The target was a putative ATPase from bacteria, possibly a single domain of the protein: MQSLEKTSDVYGRAFEHFIALELRAYLSYRRLRSPLSYWQSQQHQEVDFIVGDDIAIEVKSADKIHDKHLKGIRLLKQENICKKYMVISHDLIHRKEEGIDIIHWKYFLEKLWNDDLL

The site lay along an exposed beta strand and the loops and helices around it, a mix of hydrophobic and charged side chains.

The starting binder was this nanobody: DVQLVESGGGLVQAGGSLRLSCAASGFTFSDYSMYWGRQAPGKGREWVSGIIASGSSMAYASSVKGRFTISRDNAKNTLYLQMNNLKPEDTALYYCVKGDKDRFGPGGGLDPYYYWGQGTQVTVSS

Here is the predicted structure of the unmutated complex.
């Protein structure tokens, strides 16, 4: 096999799991009691992580973030419960769209462990 | 005046399903978020899931991802928890909680203003 391509589903679940482990490690190391949960609408739209009721984090394994990737977190934002909304991916272009921060996963981890997020 | 009465617990084999109910009275049910919590033997209380007043939006602890579904019927003043693919570690006393408006769960520690039911026992055998 000339290519060792993973299916996007397998890689996406592994990438999400990696982020989950980092979030759990951070919360444990800093002895923070904020629960780590996930969000779902009645129509089964999802956002991967919510920390407490404050920070919503969607994880996408995509190299480029398009409008289709923002559907779930936009629906959650309409509930007006969380204070900060972000999408973490492989996209190198950092930007803010409709109050949602779109950032690269390495930058997210740097901010997390510098105590700039929680 | 606030009363929360859980039902639907029982003994079930691993991999099985149960549906819990919580009948609420003494407050305007449709104005408040509602939560499910649980307490396993020898452990502290654990938030499991929350649902906002309208029922349109829910949050779940990662330990129950894909297995539990919270719902509510505001016309019947009833909260539900559908539990599928049950595991021995799900063995606990399950209780419903009257929450704050528009929150998925308690933000810090437990608050004396939160109202709790007596609970319904769920036992999952291997």
């Amino acid at each position: 096999m000339q290519s060792l391509e993973k299916t996007s589903d397998v890689y996406g679940r592994a990438f999400e799991h990696f982020i989950a482990l980092e979030l759990r490690a951070y919360l444990s190391y800093r002895r923070l009691r904020s629960p780590l949960s996930y969000w779902q609408s009645q129509q089964h739209q999802e956002v991967d992580f919510i920390v407490g009721d404050d920070i919503a984090i969607e994880v996408k394994s995509a190299d480029k973030i398009h409008d289709k990737h923002l559907k779930g977190i936009r629906l959650l934002k309409q509930e007006n419960i969380c204070k900060k909304y972000m999408v973490i991916s492989h996209d190198l272009i950092h930007r803010k769209e409709e109050g949602i921060d779109i950032i690269h996963w390495k930058y997210f981890l740097e901010k997390l462990w510098n105590d700039d997020l929680l | 005046d606030v009363q929360l009465v859980e039902s639907g617990g029982g003994l079930v084999q691993a991999g099985g399903s149960l549906r819990l109910s919580c009948a609420a009275s003494g407050f305007t049910f449709s104005d408040y978020s509602m939560y499910w919590g649980r307490q396993a033997p020898g452990k502290g209380r654990e938030w499991v899931s929350g649902i906002i007043a309208s029922g349109s939006s829910m949050a779940y602890a990662s330990s129950v991802k894909g297995r539990f579904t919270i719902s509510r019927d505001n016309a019947k003043n009833t909260l539900y928890l559908q539990m599928n693919n049950l595991k021995p570690e799900d063995t606990a006393l399950y209780y419903c909680v009257k929450g704050d408006k528009d929150r998925f769960g308690p933000g810090g520690g437990l608050d004396p203003y939160y109202y709790w039911g007596q609970g319904t026992q769920v036992t999952v055998s291997s």

Numbering is sequential along each chain, with no antibody scheme. All structures and outcomes here came from calculation, and no affinity was measured.

At the start, binder Ser56, Met58 and Tyr60 paired backbone to backbone with target Gln42, Gln40 and Tyr38. In CDR3, Arg103 formed a salt bridge with target Asp53, and Phe104 rested on a hydrophobic patch of target Trp39, Ile50, Leu76 and Ile81.

Round 1 tried Phe104Met and Gly105Glu in CDR3, and computed binding was essentially unchanged. Methionine kept target Trp39 and Ile81 but lost Ile50 and Leu76. Where glycine had only grazed target Asp53, glutamate hydrogen-bonded to Ser37 and the backbone of Gly52 and Asp53. It also put a negative charge beside that aspartate, and binder Arg103 lost its salt bridge. Gains and losses may have cancelled, and the starting design remained the current lead.

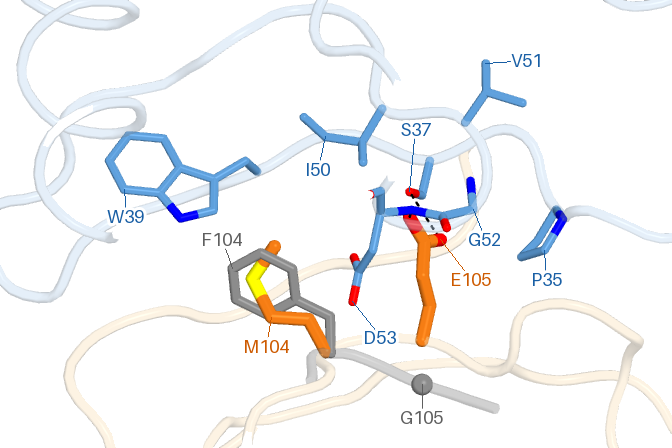
Phe104Met and Gly105Glu, with old side chains gray, new ones orange, and target residues including Ser37, Trp39 and Asp53 blue. In every panel, a dashed line is a polar contact in that particular model; the text follows the consensus of the predictions, so the two can differ.

Round 2 combined Ser57Phe in CDR2 with Asp102Trp in CDR3 and was strongly disfavored by the calculation. Ser57 had fitted against target Trp39 and Glu79, hydrogen-bonding to the tryptophan, while Asp102 had hardly reached target Ile81. The variant could not be placed reliably, so crowding by the new rings is only a guess.

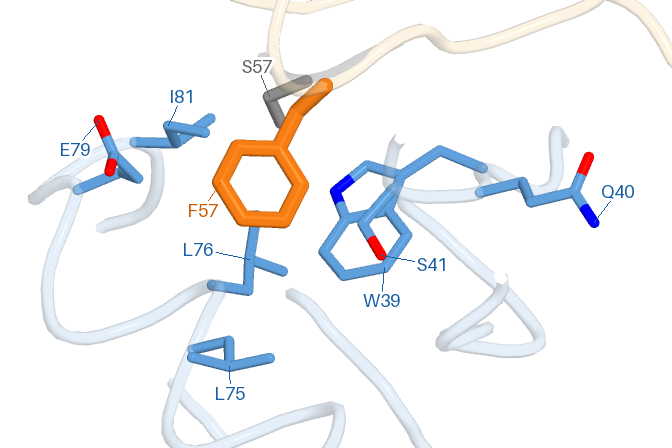
Ser57Phe with target Trp39, Leu76 and Glu79.

Round 3, Gly55Val in CDR2 with Phe104Leu, left computed binding about level and was not kept. Valine lost the glycine's backbone hydrogen bond to target Gln42. Leucine reached only Ile81 of the target patch and lost the backbone bond to Asp53. A new backbone bond between framework Ser62 and target Leu36 may have compensated, though the contacts don't fully explain the tolerance.

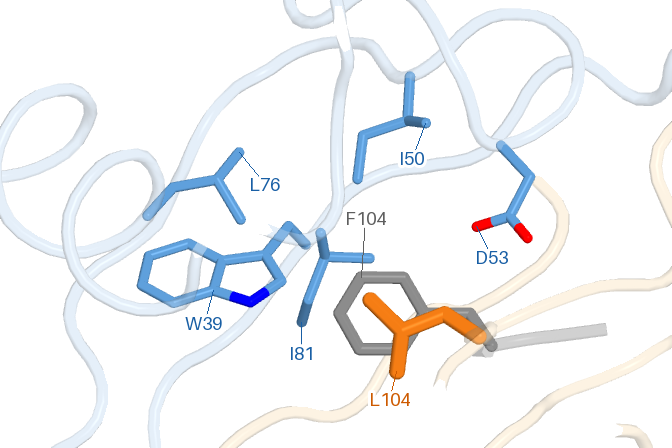
Phe104Leu with target Trp39, Ile50, Leu76 and Ile81.

In round 4, Arg103Ile and Gly105Pro sent computed binding sharply down. Isoleucine traded the salt bridge with target Asp53 for packing against Ile81, and proline made no lasting contact. Between them, binder Phe104 lost its backbone bond to target Asp53 and its contact with Leu76. Releasing the aspartate while stiffening the loop is a plausible cause, though neither swap was tested alone.

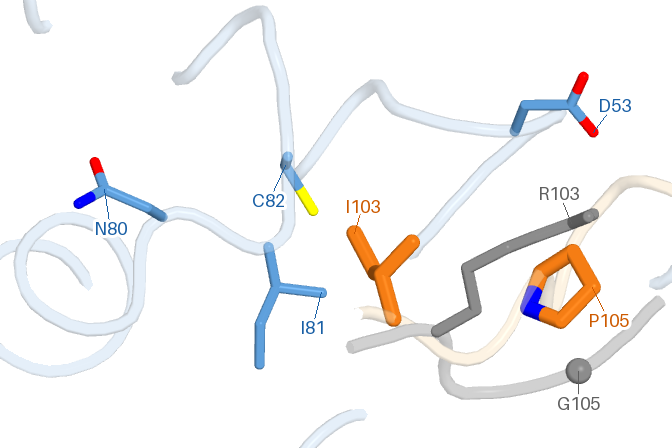
Arg103Ile and Gly105Pro with target Asp53 and Ile81.

Round 5 made the single swap Gly105Ser, which the calculation favored. A glancing contact with target Asp53 became hydrogen bonds from both backbone and side chain. A small, neutral hydroxyl is a natural donor to a carboxylate, which probably explains the gain. This became the current lead.

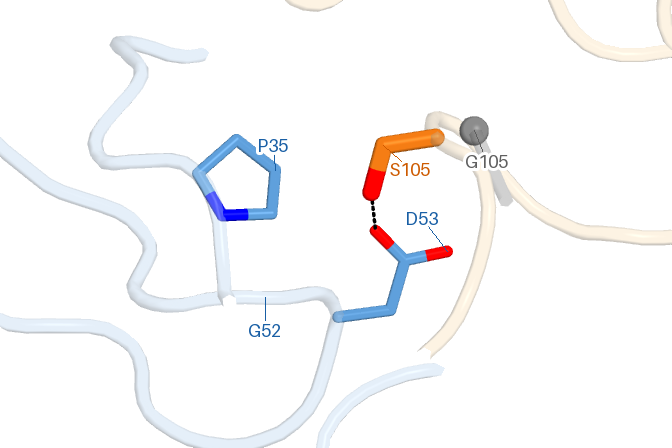
Gly105Ser with target Pro35, Gly52 and Asp53.

Round 6 paired Met58Arg in CDR2 with Ser105Gly, and computed binding went down. Arginine kept methionine's backbone pairing with target Gln40 and added no contact. Glycine retained a backbone bond to target Asp53 but had no hydroxyl to offer. Undoing the previous swap was the likelier cause.

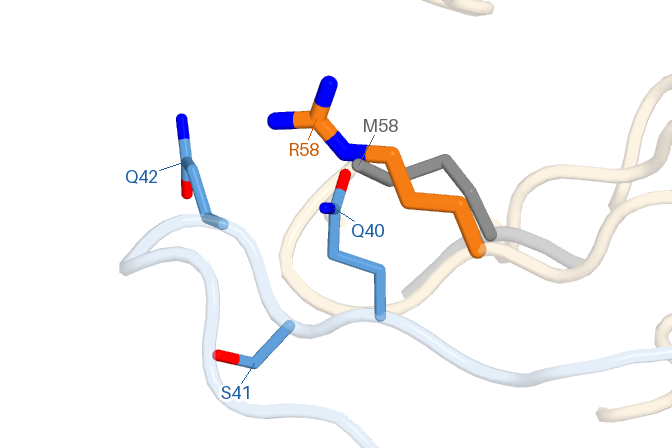
Met58Arg with target Gln40, Ser41 and Gln42.

The round 7 swaps, Ser56Gln and Met58Tyr, were expected to hurt binding. Both positions kept their backbone pairing, and tyrosine added packing along target Gln40, Ser41 and Gln42, plus a hydrogen bond to the Ser41 backbone. The only visible loss was binder Ser57's packing against target Glu79, so the contacts explain this result poorly.

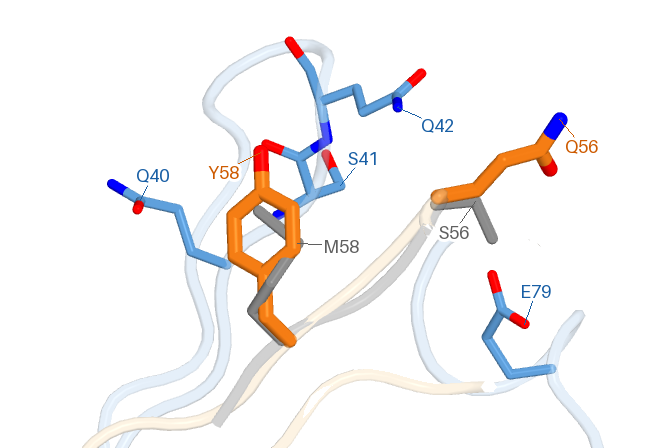
Met58Tyr and Ser56Gln with target Gln40, Ser41, Gln42 and Glu79.

Round 8 introduced Phe104Tyr and Gly109Leu in CDR3, and computed binding went up. Tyrosine preserved the ring's packing across the hydrophobic patch and added a hydrogen bond to target Trp39. Leucine reached target Arg33, where glycine had made no regular contact. Either could have outweighed the lost salt bridge between framework Lys65 and target Glu16, and both joined the current lead.

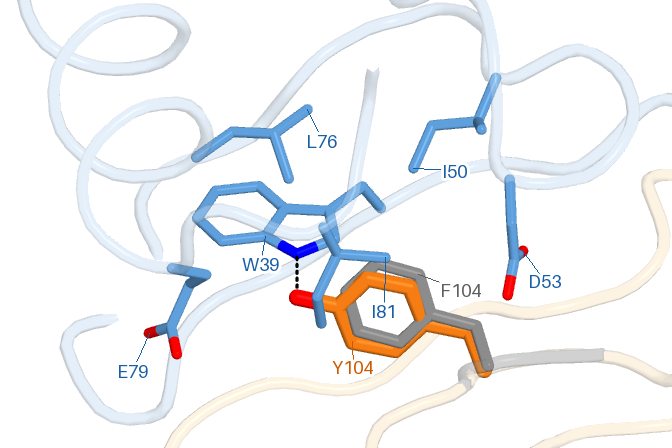
Phe104Tyr with target Trp39, Ile50, Leu76 and Ile81.

Round 9, Leu109Gln with Pro112Asp, was expected to help, and both swaps were carried forward. Glutamine lay against target Arg33 as leucine had, and neither residue at binder position 112 held a contact with the target. The contacts offer no explanation, although polar side chains may suit this stretch of CDR3.

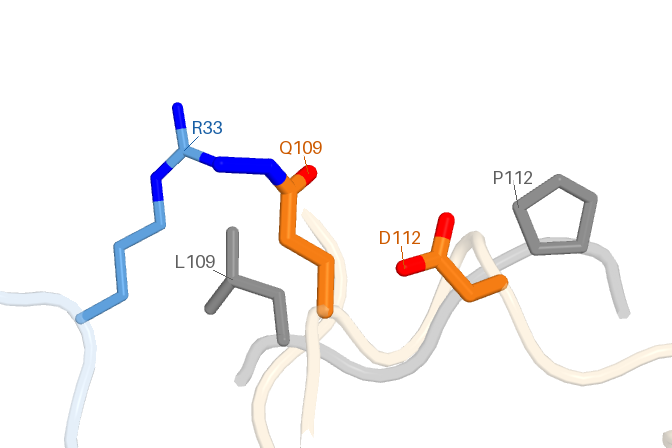
Leu109Gln and Pro112Asp with target Arg33.

Round 10 tested Arg103Pro and Tyr104Phe, which the calculation heavily disfavored. Proline gave up the arginine's salt bridge to target Asp53 and its hydrogen bond to the Gly52 backbone. The binder shifted, leaving Phe104 against target Ile81 alone. Since phenylalanine had covered the whole patch in earlier designs, proline probably disturbed the loop that presented the ring.

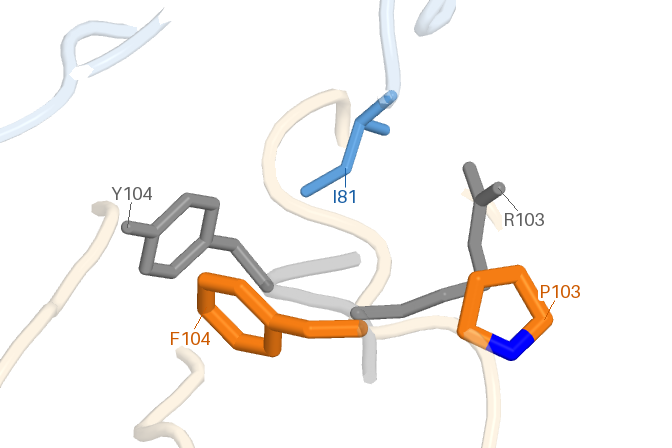
Tyr104Phe and Arg103Pro with target Ile81, the old binder overlaid on the new pose.

In round 11, Ile52Lys in CDR2 and Tyr104Trp raised computed binding. Isoleucine had only brushed target Glu79 and Ile81, whereas lysine packed against Glu79 and formed a salt bridge. The pose shifted, and tryptophan lay against target Trp39, Glu79 and Ile81, hydrogen-bonding to Glu79. It gave up tyrosine's hydrogen bond to Trp39 and its contacts with Ile50, Asp53 and Leu76. Binder Ser57 also replaced Ser56 as a partner for that glutamate. Surrounding the carboxylate with a positive charge and donors such as the indole NH plausibly drove the gain, though the credit can't be divided. Both swaps entered the current lead.

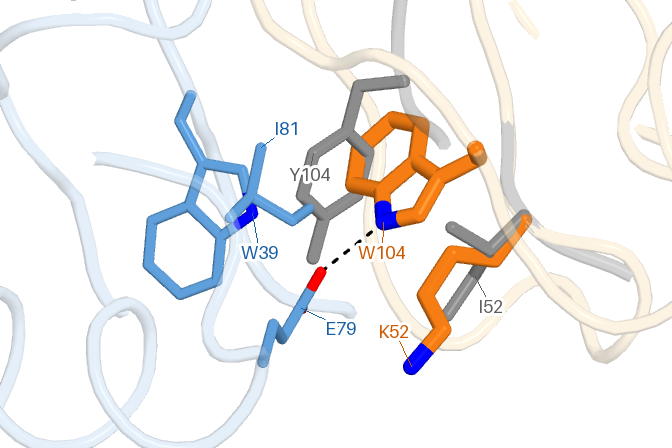
Tyr104Trp and Ile52Lys with target Trp39, Glu79 and Ile81, the old binder overlaid on the new pose.

Round 12, Ser105Thr alone, was disfavored by the calculation. Threonine also has a hydroxyl, yet it lost serine's hydrogen bond to target Asp53, and neighboring binder Trp104 lost its packing against target Trp39, Glu79 and Ile81. The extra methyl group, branching close to the backbone, may have altered how the loop sat.

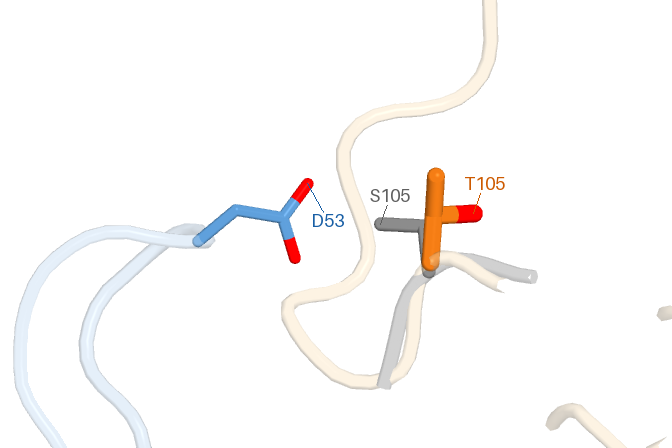
Ser105Thr with target Asp53.

With Ser105Asn in round 13, computed binding fell. Asparagine held no contact in place of serine's bond to target Asp53, and binder Gly107 and Gln109 let go of that aspartate too. Taken with threonine, this suggested that a donor here also needed serine's compact shape.

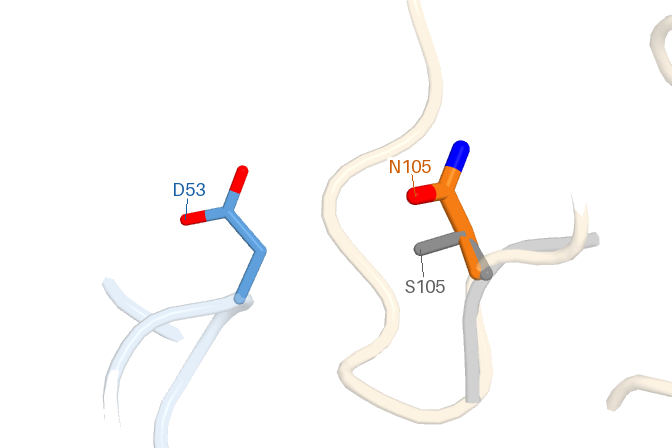
Ser105Asn with target Asp53.

Round 14 made Trp104Pro and Ser105Pro, a pair expected to hurt binding badly. Pro104 kept only target Ile81 of the tryptophan's partners, and Pro105 lost the bond to target Asp53. Binder Ser57 and Gly107 lost hydrogen bonds as well. Consecutive prolines removed the aromatic surface and the donors, and probably constrained the loop.

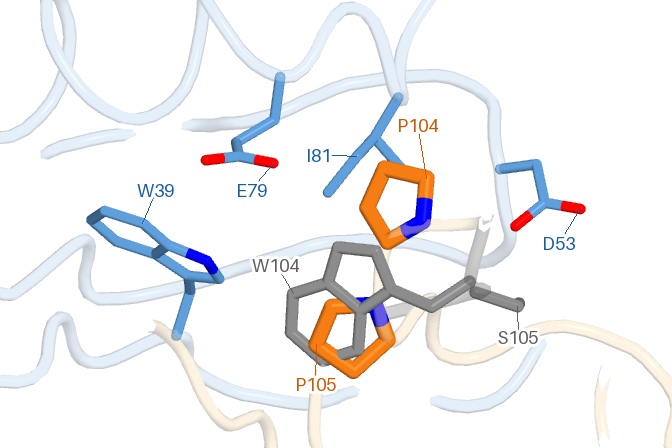
Trp104Pro and Ser105Pro with target Trp39, Asp53, Glu79 and Ile81.

In round 15, Ser57Thr and Pro106Gly lowered computed binding steeply. Ser57 had touched target Trp39 and bonded to Glu79, while Pro106 in CDR3 had covered target Ile50 and Ile81 and made a backbone bond to Ser37. No trustworthy pose emerged. Extra bulk at 57 and a looser loop at 106 are both possible causes.

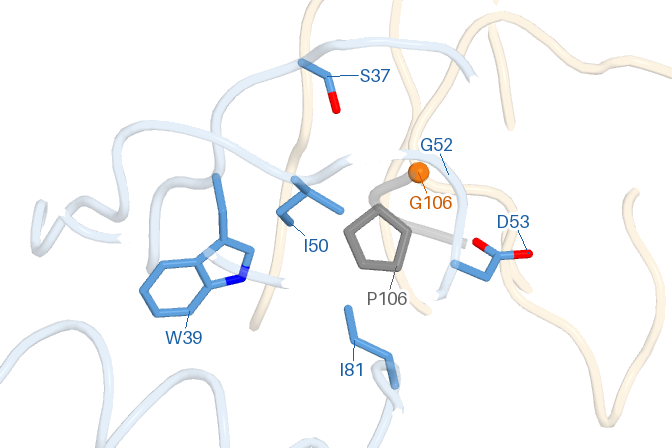
Pro106Gly with target Ser37, Ile50 and Ile81.

Round 16 brought Lys52Phe and Pro106Leu, and the calculation strongly disfavored them. Phenylalanine lost the salt bridge to target Glu79 and found no replacement. Leucine kept proline's contacts and added target Leu76 and a backbone bond to Asp53, although binder Gln109 came away from target Gly52 and Asp53. The lost charge pair is the simplest reading, but leucine could have contributed.

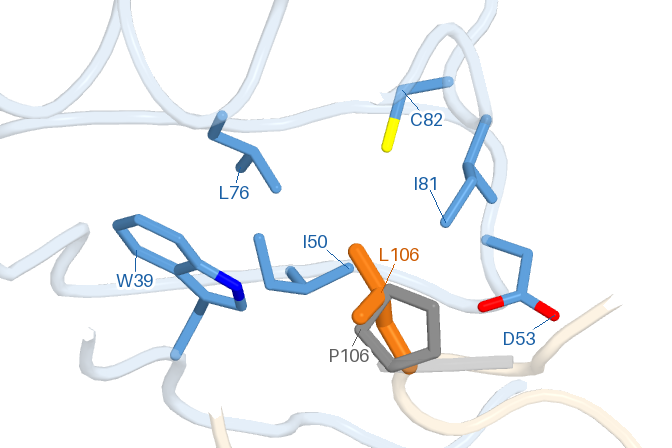
Pro106Leu with target Ile50, Asp53, Leu76 and Ile81.

The best design overall came from round 11 and carried Ile52Lys, Phe104Trp, Gly105Ser, Gly109Gln and Pro112Asp. Its computed binding was far above the start's, and its interface was confidently predicted.

Its sequence was: DVQLVESGGGLVQAGGSLRLSCAASGFTFSDYSMYWGRQAPGKGREWVSGIKASGSSMAYASSVKGRFTISRDNAKNTLYLQMNNLKPEDTALYYCVKGDKDRWSPGGQLDDYYYWGQGTQVTVSS

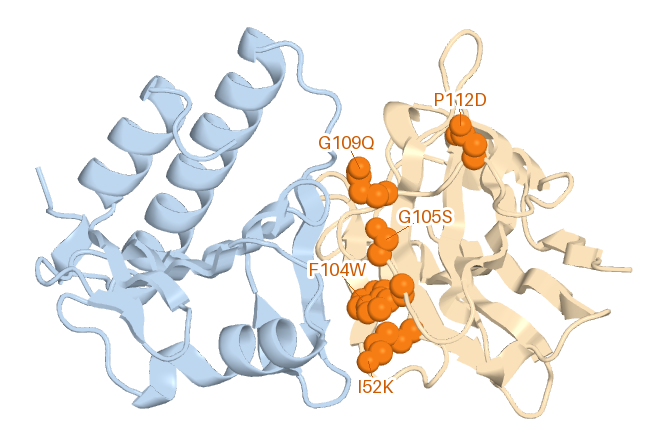
The whole final complex, with the target pale blue, the binder pale orange and side chains that differ from the start as orange spheres.

For this target, the predictions favor keeping the backbone pairing of binder residues 56, 58 and 60 with the exposed strand, supported by framework Trp47, Ser62 and Lys65. Around target Glu79, they favor a positive side chain at binder position 52 and a small hydroxyl at 57. For the hydrophobic patch, they favor an aromatic that can hydrogen-bond at 104, with proline retained at 106. Target Asp53 is best met by serine at 105, the only preference established through single swaps. Polar residues at 109 and 112 were favored together, for unclear reasons.

The predictions argue against threonine or asparagine at 105. With the caution due to paired swaps, they also argue against proline at 103 to 105, replacing Arg103, enlarging the side chains at 56 to 58, and removing the charge at 52.